The target is a bacterial acylphosphatase.

Target sequence: MTRRFVVAGHVQGVGFRWYAARHARGLGLAGYARNLDDGRVEVLAAGDDVATLERFEVLLRAGPTAARVRSVAREDRQDDPHESMRSFDIR

Starting antibody Fv, numbered sequentially along each chain: VH: EVQLVQSGAEVKKPGSSVKVSCKASGGTIDLSVVSWVRQAPGQGLEWMGGILLFTGDANYAQKFQGRVTITADESTSTAYMELSSLRSEDTAVYYCARLDIVRNLKVSWGQGTLVTVSS VL: NFMLTQPHSVSESPGKTVTISCTRSSGSIDDDDVYWYQQRPGSAPTTVIYRDSERPSGVPDRFSGSIDSSSNSASLTISGLKTEDEADYYCQSFDVKLTMWVFGGGTKLTVL

The two are predicted to dock like this:
Amino acid sequence: MTRRFVVAGHVQGVGFRWYAARHARGLGLAGYARNLDDGRVEVLAAGDDVATLERFEVLLRAGPTAARVRSVAREDRQDDPHESMRSFDIR
Amino acid sequence: EVQLVQSGAEVKKPGSSVKVSCKASGGTIDLSVVSWVRQAPGQGLEWMGGILLFTGDANYAQKFQGRVTITADESTSTAYMELSSLRSEDTAVYYCARLDIVRNLKVSWGQGTLVTVSS
Amino acid sequence: NFMLTQPHSVSESPGKTVTISCTRSSGSIDDDDVYWYQQRPGSAPTTVIYRDSERPSGVPDRFSGSIDSSSNSASLTISGLKTEDEADYYCQSFDVKLTMWVFGGGTKLTVL
């Protein structure tokens, strides 16, 4: 199961992608986090169950100390190449 | 909808401690922030602290730093607030409030627990 | 750290409309969602607005919430006032973290 999260707020230049990667790896999730040109952060996460992805979403909404997370938009992905992803990368 | 049920009213002597529980029924509290808020007679709502249950990350209002401890037991869906070194001005109704930060971003309130501090 | 300032009291007649303001002292009102709570005498607070403008089910549509970025404030508007609307109203927001709550001082609404 794969979910795409778009995180808005004061979320770039605050260690957000490193924070997301650290927690995703601790939860056994694969995927990536990357900055978008409009100031948002895109996070793609793939894992075996919904409960793990929901726990990851809690962490994204909390954010690192320096971030201000205003919203997290969630989208379920079915055409995701999760079998080809074995790690969680910062892009 | 999750309901929050708090422990019963308490009468305490100055210098003692009180521990109030807040149990979620009809759901779990692990995907939540639980906040503790008190209200002295005739006064407004005063935030004491909050905890992100899943991580155990807690923050406290400066006024209560060193006297308040907020904890949770995820297995029983119960949050706790302990206030030490009680004084008469700590007489208040103590509320828990739960913010569901994944599914609906709504806040639910417990019924309140009256704590009376008197000699 | 910021404060949320509300008028101490407001009053209005049944059937009329009242607006309760909630002004943020520093940082932007747009940075963190605003919640509104109603507290009737002797009762626990209940949520009437969440996320700036959303109503929980069971809250009448005569309750509305809004944000004014230019005045750095939120507002609760109650139209068609009824005597049961007489209560204390609190705004609340967050200081950076969702575990850090900030309450307004509260507004006593009297329906005359």

All structures and binding effects here are computed rather than measured, and may be mistaken.

## Trial 1: Heavy position 31

According to the prediction, heavy Leu31Trp makes the binder worse at holding the target. This CDR-H1 leucine rests against Glu54, Arg55 and Val58 on a target helix. The variant cannot be placed reliably, but tryptophan may be too bulky here. The starting design remains the parent sequence, meaning the best so far and the basis for the next trial.

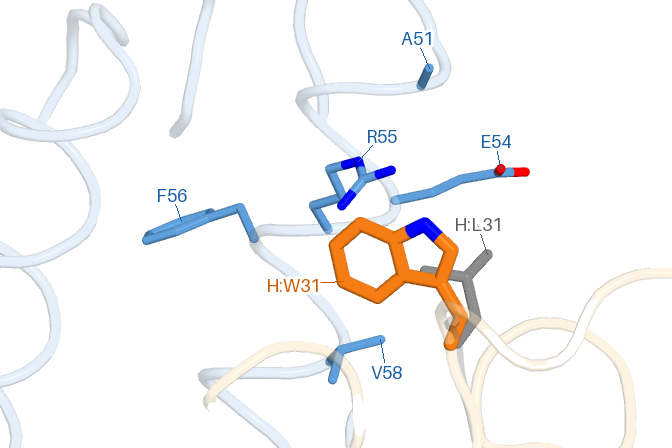
Heavy Leu31Trp is overlaid on the parent pose, with the old side chain gray, the new one orange and target residues, including Glu54, Arg55 and Val58, blue. Each close-up shows one of several predicted models, with close polar atoms joined by dashes; the discussion ignores those that don't recur across predictions.

## Trial 2: Light position 97

Following light Lys97Val, the complex shows greatly impaired predicted binding. The CDR-L3 lysine hydrogen-bonds to the backbone of target Ala62 and Pro64. The variant's pose is uncertain, but valine has neither lysine's reach nor its amino group, which probably costs those bonds.

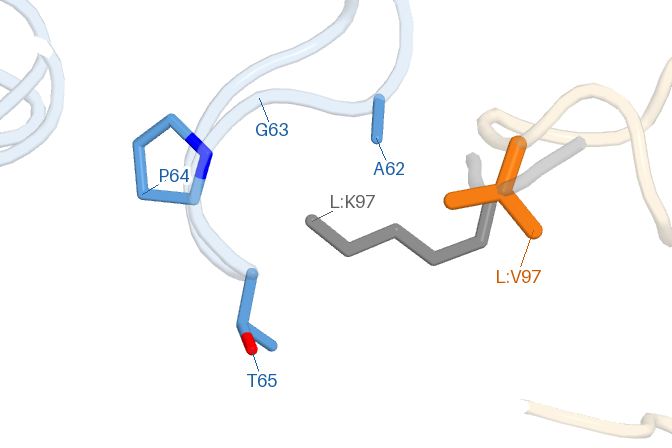
Light Lys97Val is shown with target Ala62 through Thr65.

## Trial 3: Heavy 54 and light 96

Swapped into the parent sequence, heavy Phe54Asp and light Val96Leu severely impair modelled binding. Heavy Phe54, in CDR-H2, covers target Arg55, Val58 and Leu59, while light Val96, in CDR-L3, touches target Arg68. No dependable pose emerges. A carboxylate would plausibly suit the largely nonpolar helix patch poorly, but the two effects cannot be separated.

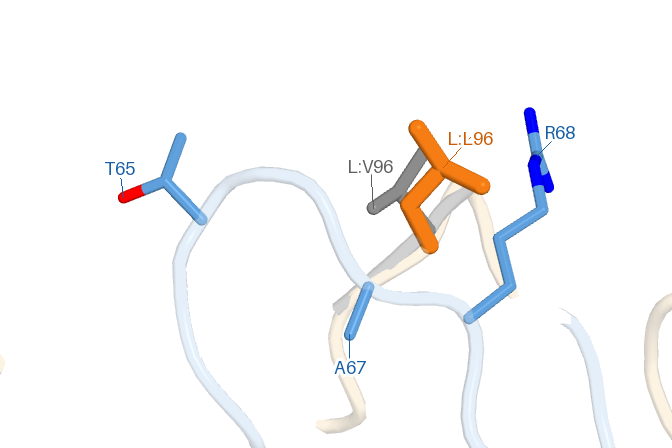
Light Val96Leu is overlaid on the parent pose near target Thr65, Ala67 and Arg68.

## Trial 4: Heavy 52 and 54

Compared with the parent sequence, the binder carrying heavy Leu52Arg and Phe54Leu shows a large loss of predicted affinity. Both original CDR-H2 residues contact target Val58, and their replacements cannot be located confidently. Arginine may be unwelcome against a nonpolar residue on an arginine-rich surface, although this trial isolates neither change.

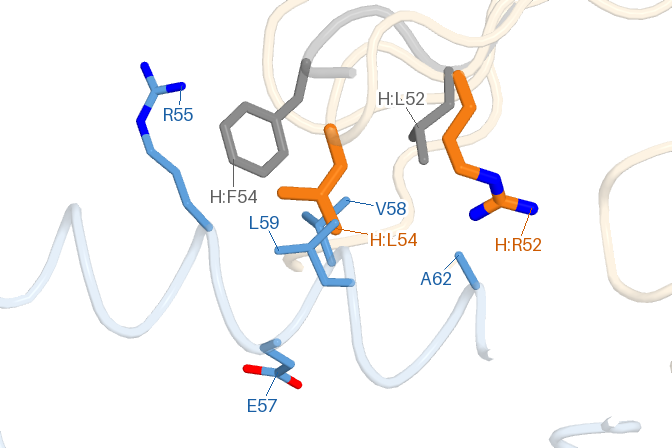
Heavy Leu52Arg and Phe54Leu are overlaid on the parent pose near target Arg55, Val58 and Leu59.

## Trial 5: Light position 31

Light Asp31Lys is predicted to weaken the binder's hold on the target. The CDR-L1 aspartate lies against target Arg70 and forms a salt bridge with it. The new arrangement is unresolved, but reversing the charge probably turns attraction into repulsion.

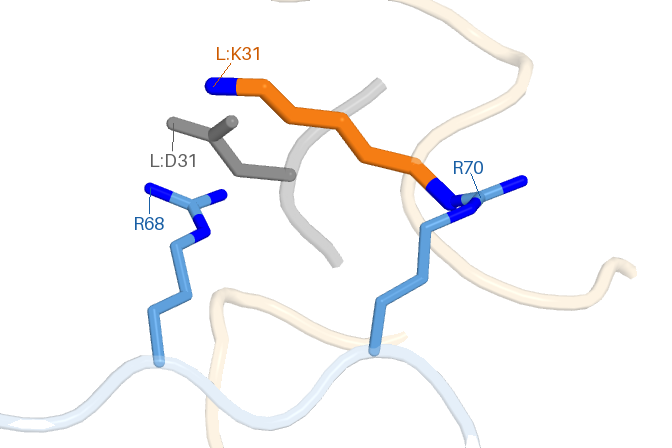
Light Asp31Lys is shown with target Arg68 and Arg70.

## Trial 6: Light 96 and 97

Following light Val96Tyr and Lys97Gly, computed binding is impaired. The original pair touches target Arg68 and bonds to the backbone of target Ala62 and Pro64. Glycine has no side chain to make those bonds, and tyrosine may crowd the site. Without a trustworthy pose, either explanation remains possible.

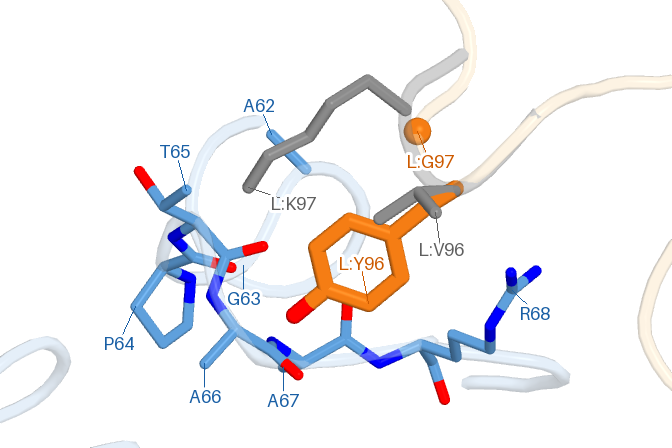
Light Val96Tyr and Lys97Gly are overlaid on the parent pose beside target Ala62 through Arg68.

## Trial 7: Heavy position 54

Introduced into the parent sequence, heavy Phe54Ser impairs predicted binding. The variant has no reliable placement, but small, polar serine is unlikely to replace the ring's coverage of target Arg55, Val58 and Leu59. The parent sequence is still the starting design.

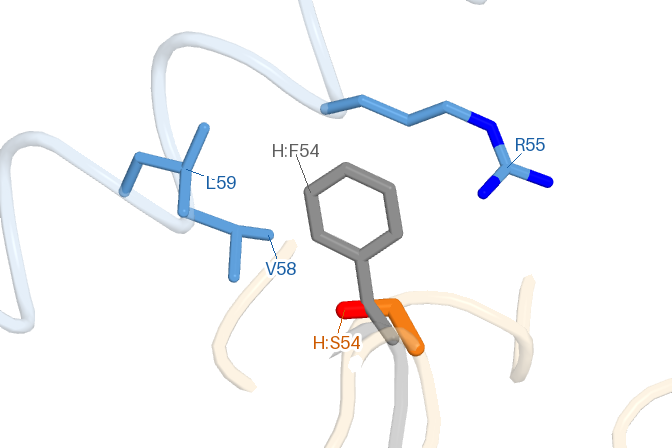
Heavy Phe54Ser is overlaid on the parent pose with target Arg55, Val58 and Leu59.

## Trial 8: Heavy position 101

Relative to the parent sequence, the binder carrying heavy Ile101Leu shows a large gain in predicted affinity. This CDR-H3 residue keeps its contact with target Val58 and its backbone hydrogen bond to target Arg61, but stops packing against that arginine. Elsewhere, target Arg70 trades its salt bridge with light Asp31 for bridges with light Asp33 and Asp52, and light Lys97 loses its bond to target Ala62.

Leucine branches farther from the backbone than isoleucine, which may let the interface settle differently. The replacement is carried forward.

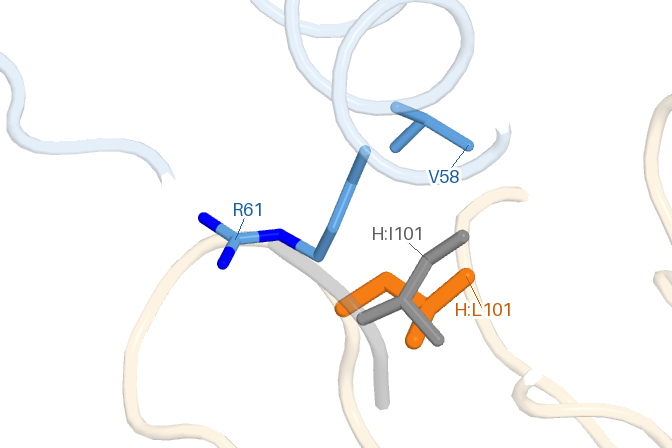
Heavy Ile101Leu is shown with target Val58 and Arg61.

## Trial 9: Heavy position 31

According to the prediction, heavy Leu31Gln makes the binder much worse at holding the target. Leucine fits against target Glu54, Arg55 and Val58, whereas glutamine's position is uncertain. Taken with the tryptophan result, this suggests that both nonpolar character and shape matter here.

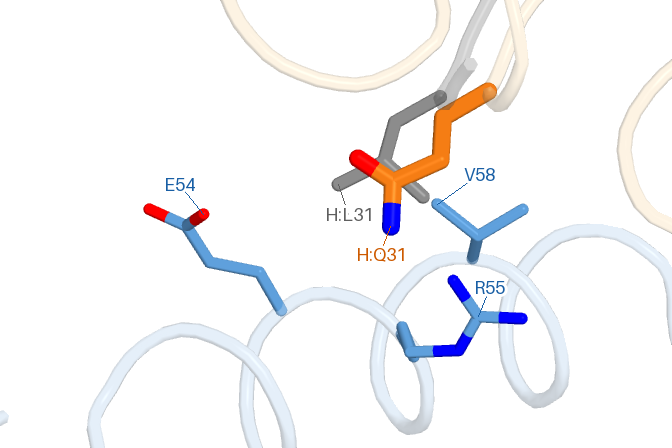
Heavy Leu31Gln is shown with target Glu54, Arg55 and Val58.

## Trial 10: Light position 96

Following light Val96Gly, the complex shows improved predicted binding. Valine's contact with target Arg68 nearly disappears, but neighboring light Lys97 now hydrogen-bonds to the backbone of target Ala62, Pro64 and Ala67. Heavy Val102 loses a backbone hydrogen bond to target Arg74. Glycine's small size and flexibility may help CDR-L3 position its lysine. The replacement joins heavy Ile101Leu in the parent sequence.

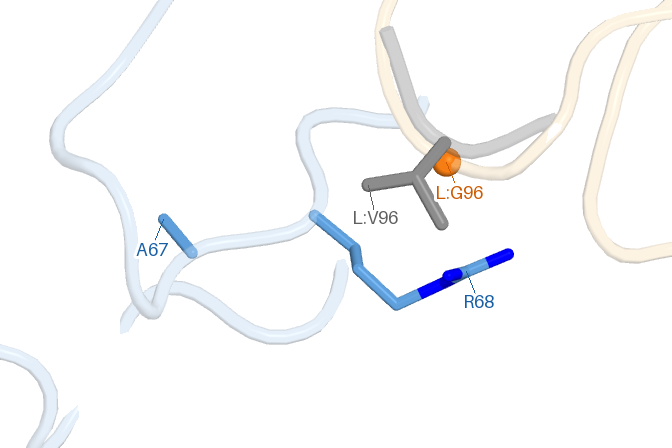
Light Val96Gly is shown with target Ala67 and Arg68.

## Trial 11: Heavy position 30

Swapped into the parent sequence, heavy Asp30Ile leaves modelled binding about the same. The CDR-H1 aspartate forms a salt bridge with target Arg55, while isoleucine makes no lasting contact. The bridge seems to add little, perhaps because water competes for both charges. The parent sequence keeps aspartate.

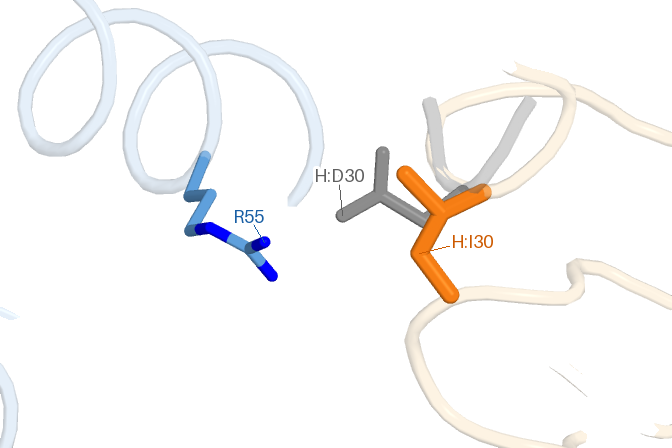
Heavy Asp30Ile is shown with target Arg55.

## Trial 12: Light position 97

Compared with the parent sequence, the binder carrying light Lys97Leu loses predicted affinity. Lysine bonds to the backbone of target Ala62, Pro64 and Ala67 and leans on target Thr65, but leucine finds no consistent partner. As with valine, a hydrocarbon apparently cannot stand in for a hydrogen-bond donor. Heavy Phe54 picks up contact with target Val58 without making up the difference.

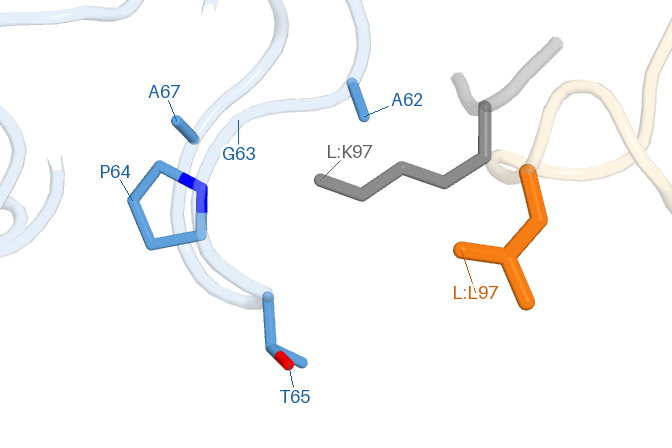
Light Lys97Leu is shown with target Ala62, Pro64, Thr65 and Ala67.

## Trial 13: Heavy 31 and light 52

Together, heavy Leu31Met and light Asp52Asn are predicted to make the binder far worse at holding the target. Flexible methionine may fit target Glu54, Arg55 and Val58 less snugly than leucine, and asparagine removes the CDR-L2 charge that pairs with target Arg70. The pose is uncertain, and neither replacement can be blamed alone.

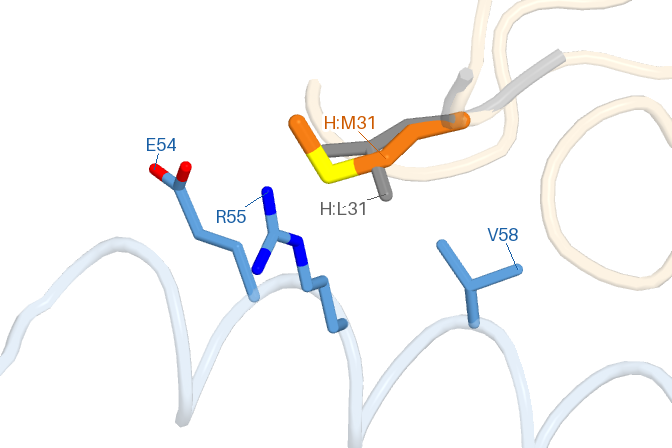
Heavy Leu31Met is shown with target Glu54, Arg55 and Val58.

## Trial 14: Heavy position 30

Following heavy Asp30Gly, computed binding is essentially unchanged. The salt bridge to target Arg55 goes, and glycine makes no stable contact in its place. Similar outcomes for residues as different as glycine and isoleucine suggest a tolerant position. The replacement is not carried forward.

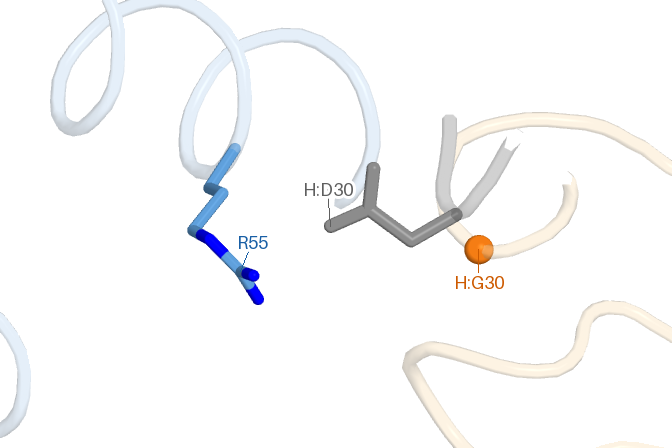
Heavy Asp30Gly is shown with target Arg55.

## Trial 15: Heavy position 52

Placed in the parent sequence, heavy Leu52Val sharply impairs predicted binding. Leucine sits against target Val58, which the shorter valine only grazes. Heavy Phe54 gains contact with that same residue, and heavy Val102 regains its backbone bond to target Arg74. Lost reach may matter, though these contacts do not fully explain so large a drop.

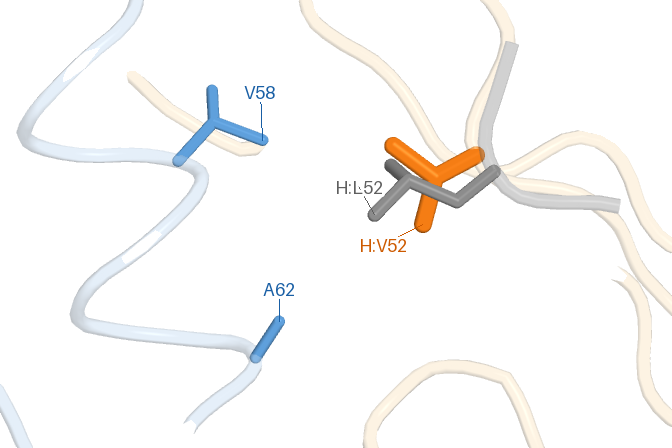
Heavy Leu52Val is shown with target Val58 and Ala62.

## Trial 16: Heavy position 54

Against the parent sequence, the binder carrying heavy Phe54Trp shows a large loss of expected affinity. Phenylalanine here contacts target Arg55 and Leu59. Tryptophan yields no convincing pose, and its larger ring system may not fit against the helix.

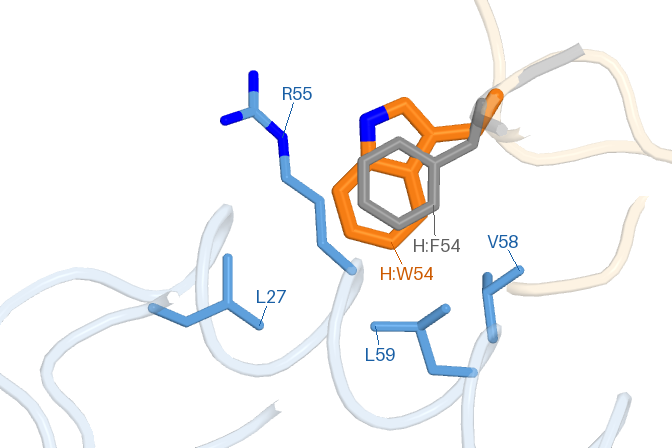
Heavy Phe54Trp is shown with target Leu27, Arg55, Val58 and Leu59.

## Trial 17: Heavy 54 and light 97

According to the prediction, heavy Phe54Tyr with light Lys97Leu greatly weakens the binder's hold. Tyrosine preserves the contacts with target Arg55 and Leu59, while leucine again gives up lysine's bonds to the target backbone. The drop exceeds that for light Lys97Leu alone, suggesting a cost from tyrosine that its contacts do not explain.

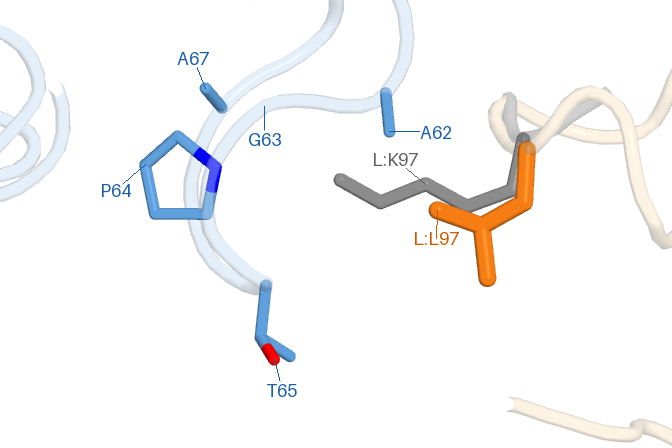
Light Lys97Leu is shown beside target Ala62 through Thr65 and Ala67.

## Trial 18: Heavy 30 and 54

Following heavy Asp30Ile and Phe54Leu, the complex shows greatly improved predicted binding. Isoleucine gives up the salt bridge and only brushes target Arg55. Leucine keeps phenylalanine's contacts with target Arg55 and Leu59 and adds target Val58.

Heavy Asp30Ile alone changes little in this same parent sequence, which points to leucine's fit as the likely cause, although the two may cooperate. It also makes heavy Leu52Arg the likelier source of the loss in trial 4. Both replacements are kept.

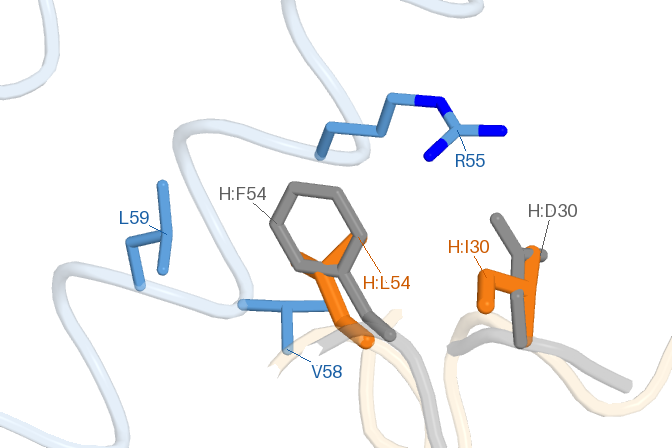
Heavy Asp30Ile and Phe54Leu are shown with target Arg55, Val58 and Leu59.

## What the predictions favor

The best design carries heavy Asp30Ile, Phe54Leu and Ile101Leu with light Val96Gly. Its interface is modelled confidently, and it is predicted to bind far better than the start.

Best sequence: VH: EVQLVQSGAEVKKPGSSVKVSCKASGGTIILSVVSWVRQAPGQGLEWMGGILLLTGDANYAQKFQGRVTITADESTSTAYMELSSLRSEDTAVYYCARLDLVRNLKVSWGQGTLVTVSS VL: NFMLTQPHSVSESPGKTVTISCTRSSGSIDDDDVYWYQQRPGSAPTTVIYRDSERPSGVPDRFSGSIDSSSNSASLTISGLKTEDEADYYCQSFDGKLTMWVFGGGTKLTVL

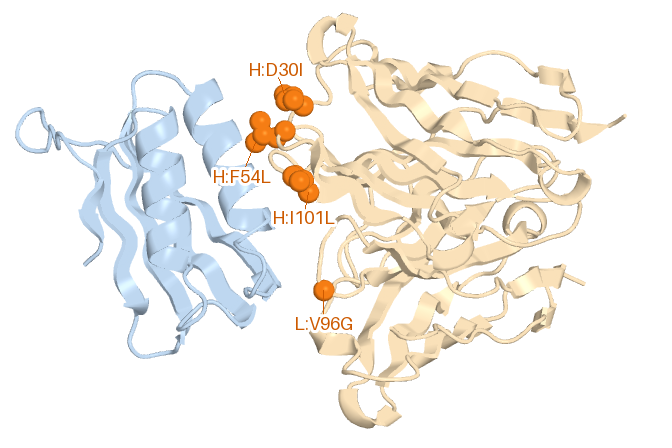
The whole complex is shown with the target pale blue, the binder pale orange and side chains that differ from the start as orange spheres.

On the target helix around Val58, the predictions favor medium-sized, branched, nonpolar side chains, specifically leucine at heavy 31, 54 and 101. They also favor keeping heavy Leu52, although it is not among the best design's main contacts. In CDR-H3, the backbones of heavy Leu101 and Val102 bond to target Arg61 and Arg74 respectively, and heavy Leu105 rests on target Arg61.

Around this patch, the favored design supplies complementary charges. Light Asp33 and Asp52 meet target Arg70, heavy Glu74 meets target Arg55, and heavy Arg103 meets target Glu54, though none of these is varied alone. The target backbone at Ala62, Pro64 and Ala67 appears to want the long hydrogen-bond donor of light Lys97, with glycine beside it at light 96. Heavy 30 tolerates losing its charge.

The predictions argue against tryptophan or polar residues at heavy 31 and 54, shortening heavy 52, removing the amino group at light 97, and placing positive charge beside target Arg70.